Biochemist: The target is a bacterial DJ-1/PfpI family protein: MNLTEKKKPIAAICVGSLAVAKSGVLKGRKGTTYRFPGNSRQAQMRSLGVQVNAQSRIIEDQNIITSSSPETALDVAFRLLEKLTTTQNMLELKTRMGFSTD

The starting design is a 92-residue minibinder: MSIKEKVSKIIEEILKELSDDNMDVLESILQLFLNGFKAAAESGYGGAVFAKDSEDDNKLYLFVGDDVFIIDLNKREVEVENDEDAFEKYLQ

This is the structural model for those sequences.
């Protein structure tokens, strides 16, 4: 299995997205994290210098994917596979699993 | 069983089942991602991070809290390290 990528891909879901922001790699870049009414994680990510879009389920900025909830896990997983291998590999797997690929 | 032990066991089982068929390998890697995300969502930390090693195309990292699971797809092995600085060590 050959993983190909110019920069190392990073994919995080939910609260893990805030951990990526805390590492400093998202400073000045776009992202999102766990979203729930009254929860401070969106504001915390913004305070770390991230351009937070609180309305987006999934945000990709170059090599880094962040997301807002566990329901995004499958979409994030497919996108990570695409970034680690090829678009064709990801599309063929989607088809094998019964998903529509357009 | 602790979250650390559950995650390691799932990864080990997936790695054991890897085949030489390219599509079976891709499907197993997808399951690795999904089970890692699921385990993290069920933990007290509520989230996970996957990253590829910058120099080794066969090495992946799964971060759950302060635990990092170092996954070698070629050797089909997983190691676990507890290190609060793990993101800085492996994300750079």
């Amino acid at each position: 299995m050959n993983l190909t990528e110019k920069k190392k891909p990073i994919a995080a879901i939910c609260v893990g997205s805030l951990a990526v922001a805390k590492s400093g790699v998202l400073k000045g870049r776009k992202g999102t994290t766990y979203r729930f009414p009254g929860n401070s994680r969106q504001a915390q990510m913004r305070s770390l210098g991230v351009q937070v879009n609180a309305q987006s389920r999934i945000i990709e900025d170059q090599n880094i994917i962040t997301s807002s909830s566990p329901e995004t896990a499958l979409d994030v997983a497919f996108r990570l596979l695409e970034k680690l291998t090829t678009t064709q590999n990801m599309l063929e797997l989607k088809t094998r699993m019964g998903f529509s690929t357009d | 069983m602790s979250i650390k032990e559950k995650v390691s066991k799932i990864i080990e089982e997936i790695l054991k089942e890897l085949s030489d068929d390219n599509m079976d390998v891709l499907e197993s890697i997808l399951q690795l991602f999904l089970n890692g995300f699921k385990a993290a969502a069920e933990s007290g930390y509520g989230g996970a991070v996957f990253a590829k090693d910058s120099e080794d195309d066969n090495k992946l990292y799964l971060f759950v809290g302060d635990d990092v699971f170092i996954i070698d797809l070629n050797k089909r092995e997983v190691e676990v390290e507890n290190d609060e600085d793990a993101f800085e060590k492996y994300l750079q």

How does it sit on the target?

Structural biologist: The structures and binding effects are all computed, and none has been tested experimentally. The binder's second helix lays Leu30, Phe33, Leu34 and Phe37 against a hydrophobic surface around target Ala77. Its first strand pairs with the target's backbone, binder Ala48, Phe50 and Lys52 hydrogen bonding to target Ile13, Ala11 and Pro9 respectively.

Biochemist: In the first round, is binding better after Leu30Phe/Phe87Pro?

Structural biologist: Better, yes, by prediction, and this becomes the parent sequence. Phe30 keeps leucine's contacts with target Ala77, Phe78, Leu93 and Met97 and adds Leu74. Pro87, in the binder's third helix, only grazes target Ala19, where phenylalanine rested. The ring at 30 may fill the hydrophobic patch better, but neither swap is tested alone.

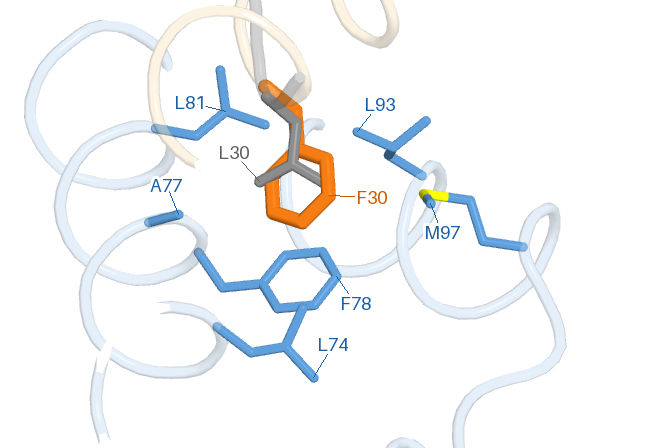
Leu30Phe, old side chain gray and new orange, with target residues including Leu74, Phe78 and Leu93 in blue. Here and below, any dashes link polar atoms that lie close in one sampled model; a bond that most other predictions lack is treated as absent in the text.

Biochemist: How does Ala51Lys change binding?

Structural biologist: It leaves predicted binding as is, so the parent stays. On the binder's strand, alanine brushes target Pro9 and Ile10, while lysine leans more fully on Ile10, to no evident benefit.

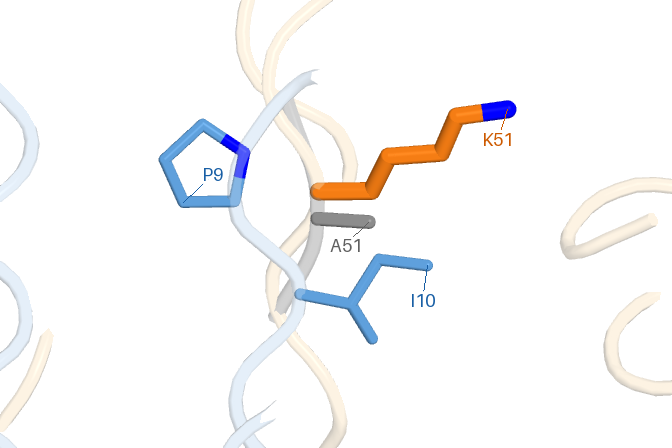
Ala51Lys beside target Pro9 and Ile10.

Biochemist: Would Gln31Glu/Leu34Val be a step backward?

Structural biologist: No, the prediction is more like standing still, and neither swap is kept. In the second helix, position 31 loses a faint touch on target Met97, and the shorter Val34 holds target Leu74 but leaves Ala73. Those lost contacts seem dispensable.

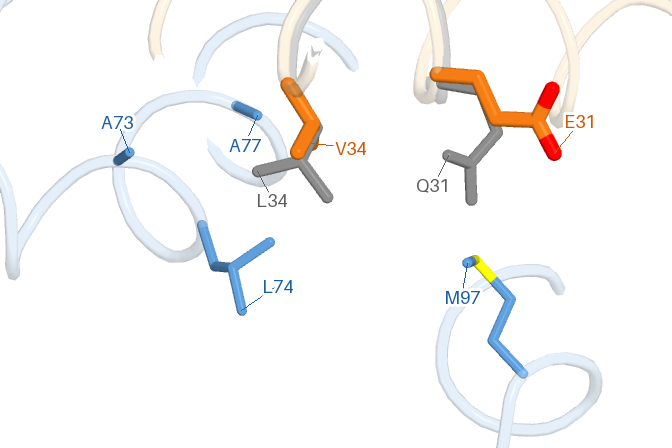
Gln31Glu/Leu34Val with target Ala73, Leu74, Ala77 and Met97.

Biochemist: Following Phe30Trp, how does the binder compare with the parent sequence?

Structural biologist: It is predicted to bind comparably, so Phe30 stays. Tryptophan covers much the same patch, except that target Met97 now meets binder Glu27 instead. There seems to be room for a larger ring, but no reward.

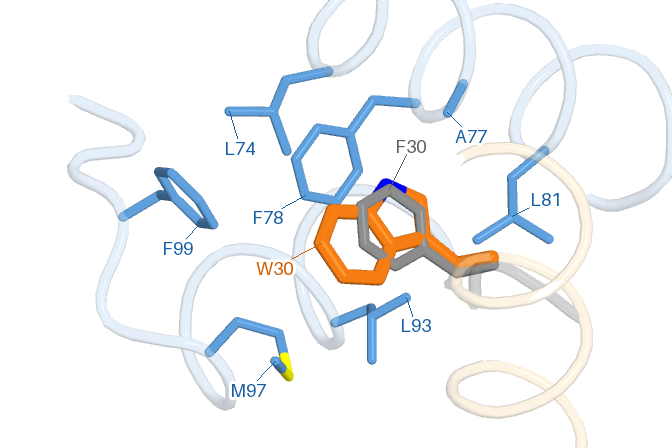
Phe30Trp among target Leu74, Phe78, Leu93 and Met97.

Biochemist: Is binding better after Leu34Glu/Phe50Pro?

Structural biologist: No, it's predicted to be far worse, and the pair is dropped. The binder has no reliable placement, so I can only infer why. Phe50 lies against target Leu80 and shares a backbone hydrogen bond with target Ala11, whereas proline lacks an amide hydrogen and fits strands poorly. Glu34 also puts a charge where leucine met target Ala73 and Leu74. Either could be responsible.

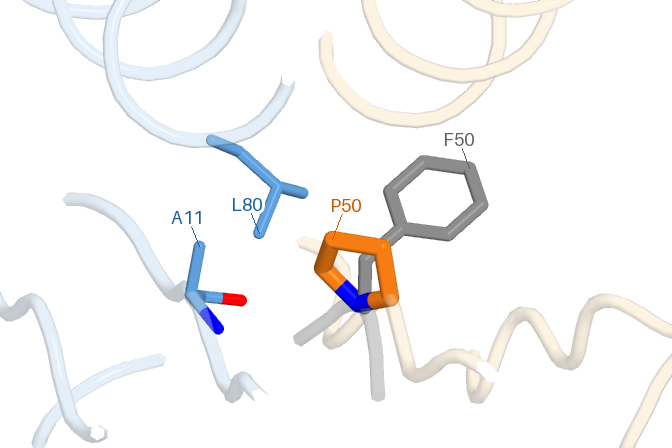
Phe50Pro with target Ala11 and Leu80.

Biochemist: Briefly, what does Met23Leu/Ser54Asp do to binding?

Structural biologist: It leaves modelled binding where it was, and the parent stands. Leu23, in the second helix, retains target Leu93 and Arg96 but loses Glu92. In a binder loop, Asp54 turns serine's glancing contact with target Lys8 into a salt bridge. Such bridges often gain little when water competes for the charges.

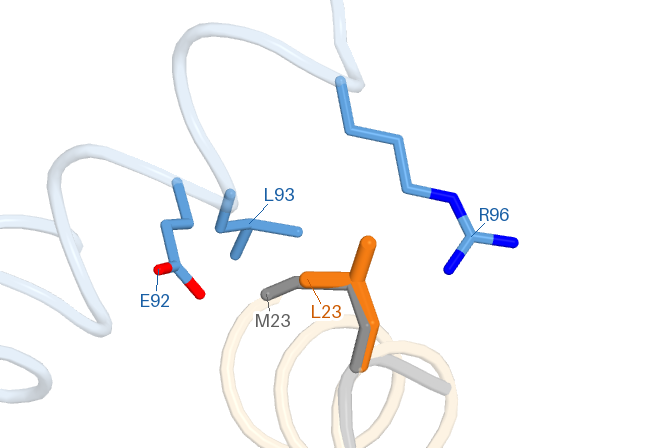
Met23Leu near target Glu92, Leu93 and Arg96.

Biochemist: Would Leu26Gln/Val49Asn set the binder back?

Structural biologist: Yes, predicted binding worsens, so both are discarded. On the strand, Val49 fits against target Ala12, Gly16 and Val20, while asparagine keeps only Val20. On the helix, Gln26 trades target Thr85 for Leu81, and binder Met23 slips off target Leu93 and Arg96. Polar amides probably suit these largely nonpolar surroundings poorly, though their effects can't be separated.

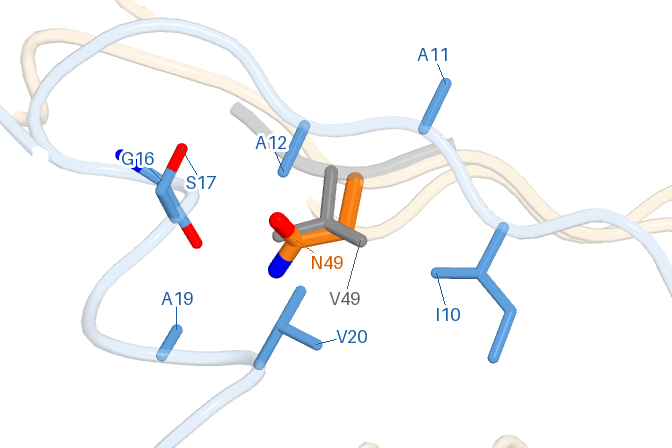
Val49Asn with target Ala12, Gly16 and Val20.

Biochemist: How does Phe30Met/Phe33Tyr/Leu34Ile compare with the parent sequence?

Structural biologist: It is expected to bind worse and isn't kept. Along the helix, Met30 loses target Leu74 and Met97 while gaining Leu81, Tyr33 loses target Leu81 and Leu84, and Ile34 loses target Ala73. Binder Phe37 and Ala41 shed contacts too. Removing one ring and adding a hydroxyl to another may unsettle this hydrophobic face.

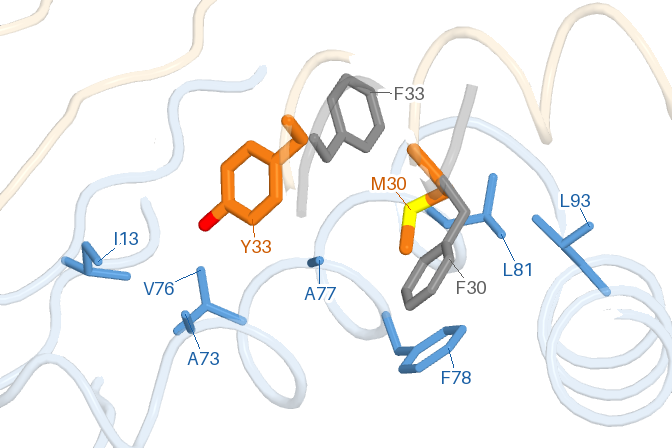
Phe30Met and Phe33Tyr with target Ala77, Phe78, Leu81 and Leu93.

Biochemist: Does binding improve with Tyr45His/Ala51Ser?

Structural biologist: No, it's unchanged in the prediction, and the parent remains. Either ring at loop position 45 merely skims target Val15. Ser51 settles against target Ile10, while binder Lys52 loses its backbone bond to target Pro9, so this end of the pairing may have some slack.

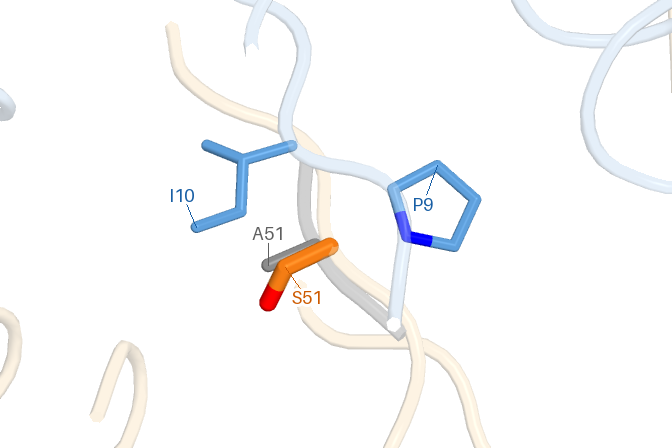
Ala51Ser beside target Pro9 and Ile10.

Biochemist: What is the effect of Glu27Arg/Gln31Ser/Phe50Tyr?

Structural biologist: Computed binding stays level, and nothing carries forward. Arg27 still rests on target Leu93 despite the reversed charge, and Ser31 gives up a slight contact with target Met97. Tyr50 preserves both the backbone bond to target Ala11 and the contact with Leu80, which is probably what that position needs.

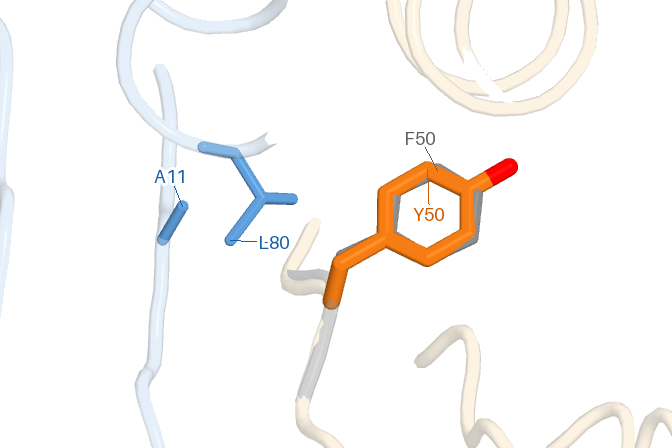
Phe50Tyr with target Ala11 and Leu80.

Biochemist: Would Phe30Lys/Ala48Val be a step backward?

Structural biologist: Yes, a large one by prediction, and it is dropped. Lys30 loses target Leu74, Ala77, Phe78 and Met97 and brings its positive charge close to target Arg96. Binder Met23 and Glu27 also let go of target Leu93. Val48 keeps the strand's bond to target Ile13, so lysine in the hydrophobic patch is the likelier cause, though it isn't isolated.

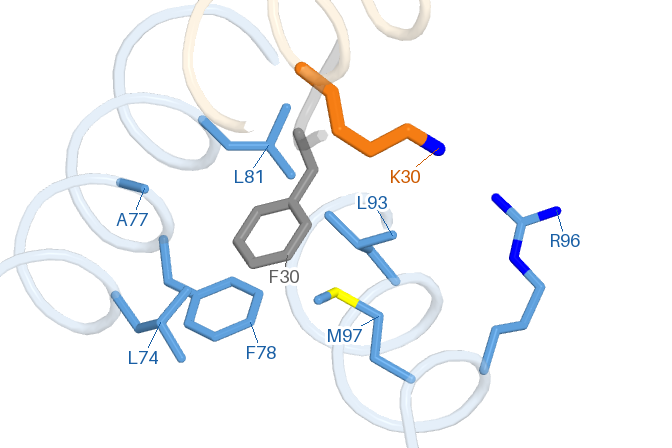
Phe30Lys with target Phe78, Leu81, Leu93 and Arg96.

Biochemist: Following Pro87His, how does the binder compare?

Structural biologist: It binds comparably in the model, so proline stays. Histidine makes firmer contact with target Ala19, where proline only grazes Ala19 and Ser23. That contact appears to matter little.

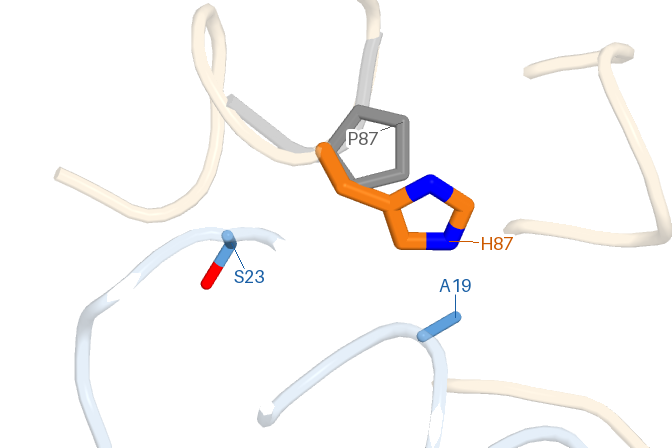
Pro87His near target Ala19 and Ser23.

Biochemist: Is binding better after Leu26Trp/Glu88Asp?

Structural biologist: Not better; it's predicted to be about the same, and the parent holds. Trp26 meets target Thr85 and Asn89 just as leucine does, and Asp88, in the third helix, remains at the fringe of target Lys22 and Ser23. The added bulk finds no new partner, while binder Phe33 loses target Leu81 and binder Ala41 loses target Pro70.

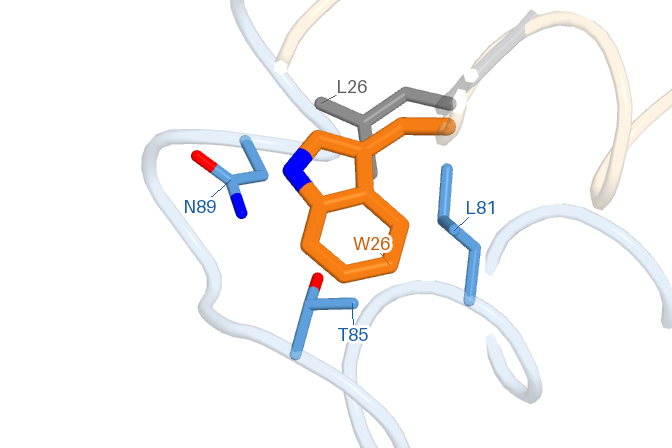
Leu26Trp with target Leu81, Thr85 and Asn89.

Biochemist: How does Phe33Ile/Lys52Gln/Glu88Arg change binding?

Structural biologist: It boosts predicted binding, giving a new parent sequence. Ile33 keeps target Ala77 and Leu80 but releases Leu81 and Leu84, and binder Ile29 and Phe30 now reach that Leu81. Gln52 retains lysine's contacts with target Pro9 and Leu84, backbone bond included, and adds Lys8. Arg88 hydrogen bonds to the backbone of target Lys22, which glutamate scarcely reached. The repacking, the removal of a positive charge near target Lys8 and the new bond could each contribute.

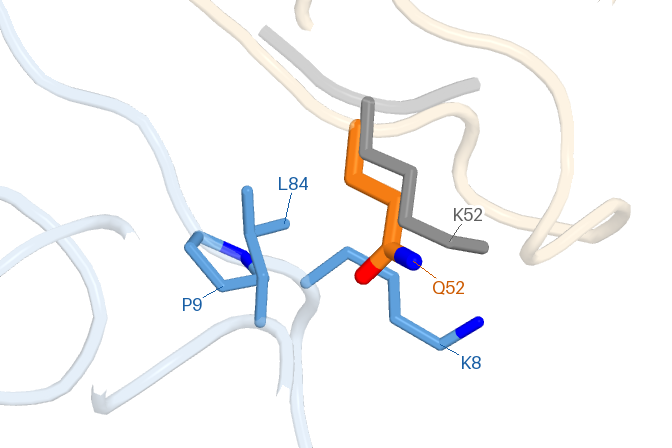
Lys52Gln with target Lys8, Pro9 and Leu84.

Biochemist: Would Asn22Pro be a step backward?

Structural biologist: No, a predicted step forward, and it joins the parent sequence. The contacts don't explain it: asparagine hardly reaches target Asn89, and proline has no stable partner. Proline may steady the beginning of the second helix, but that is conjecture.

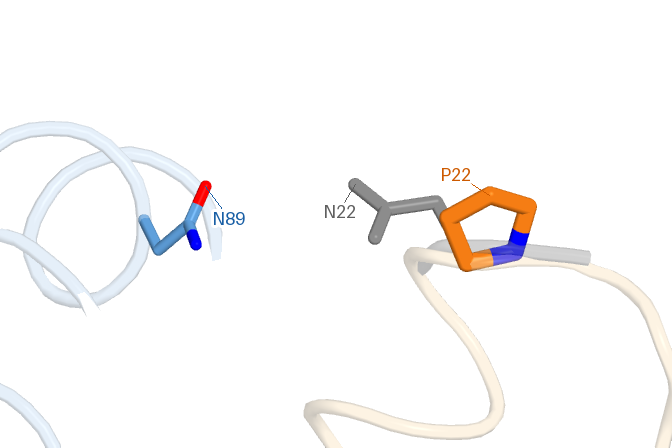
Asn22Pro with target Asn89.

Biochemist: Following Lys38Ile/Leu62Val, how does the binder compare with that parent?

Structural biologist: It is predicted to bind far worse, so both swaps are rejected. Neither position, in the second helix and second strand respectively, holds on to the target before or after. Binder Leu34 loses target Ala77 and binder Phe50 gains target Leu84, which hardly accounts for such a fall. The binder's own fold may be disturbed.

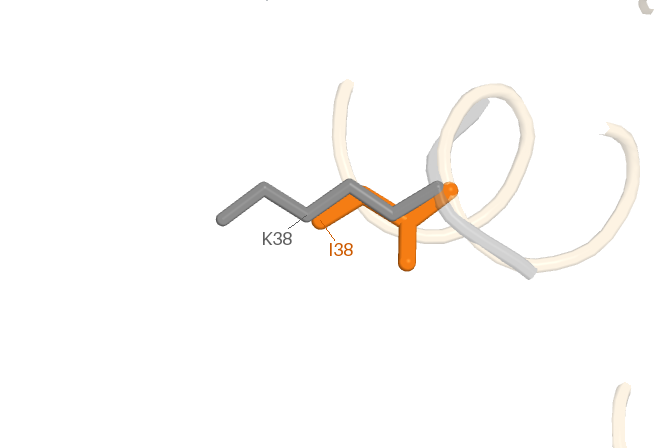
Lys38Ile, with no target residue near enough to draw.

Biochemist: Is binding better after Leu26Ala?

Structural biologist: No, predicted binding is about the same, and leucine stays. Alanine keeps target Asn89 but loses Leu81 and Thr85, while binder Met23 picks up that Asn89. Size at position 26 seems to matter little.

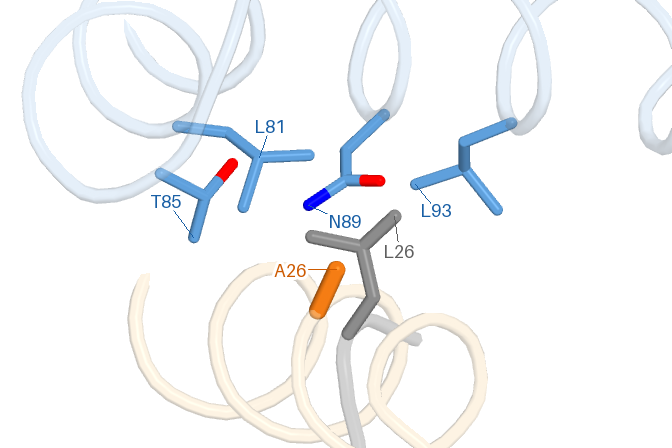
Leu26Ala with target Leu81, Thr85, Asn89 and Leu93.

Biochemist: Which design comes out best overall?

Structural biologist: The one carrying Asn22Pro/Leu30Phe/Phe33Ile/Lys52Gln/Phe87Pro/Glu88Arg. It is predicted to bind far better than the start, with a confidently modelled interface.

Its sequence is: MSIKEKVSKIIEEILKELSDDPMDVLESIFQLILNGFKAAAESGYGGAVFAQDSEDDNKLYLFVGDDVFIIDLNKREVEVENDEDAPRKYLQ

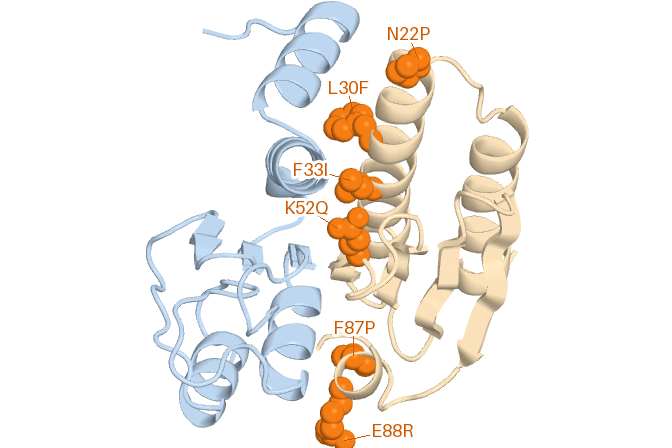
The whole final complex, target pale blue and binder pale orange, with side chains that differ from the start as orange spheres.

Biochemist: So what does this target want from a binder?

Structural biologist: The predictions favor a hydrophobic helix face beside a paired strand. On the helix, they favor an aromatic residue at binder position 30, phenylalanine or tryptophan, against target Ala77, Phe78 and Leu93, with nonpolar side chains at 33, 34 and 37. On the strand, binder positions 48, 50 and 52 supply backbone hydrogen bonds, with valine at 49 and phenylalanine or tyrosine at 50. Proline at 22 is favored on its own, while Ile33, Gln52 and Arg88 are supported only as a group.

The predictions argue against charge at binder positions 30 or 34, proline in the pairing strand and polar amides at 26 and 49, though each was seen only alongside other swaps. They also counsel care at 38 and 62, where a pair of swaps with no steady target contact is computed to cost a great deal.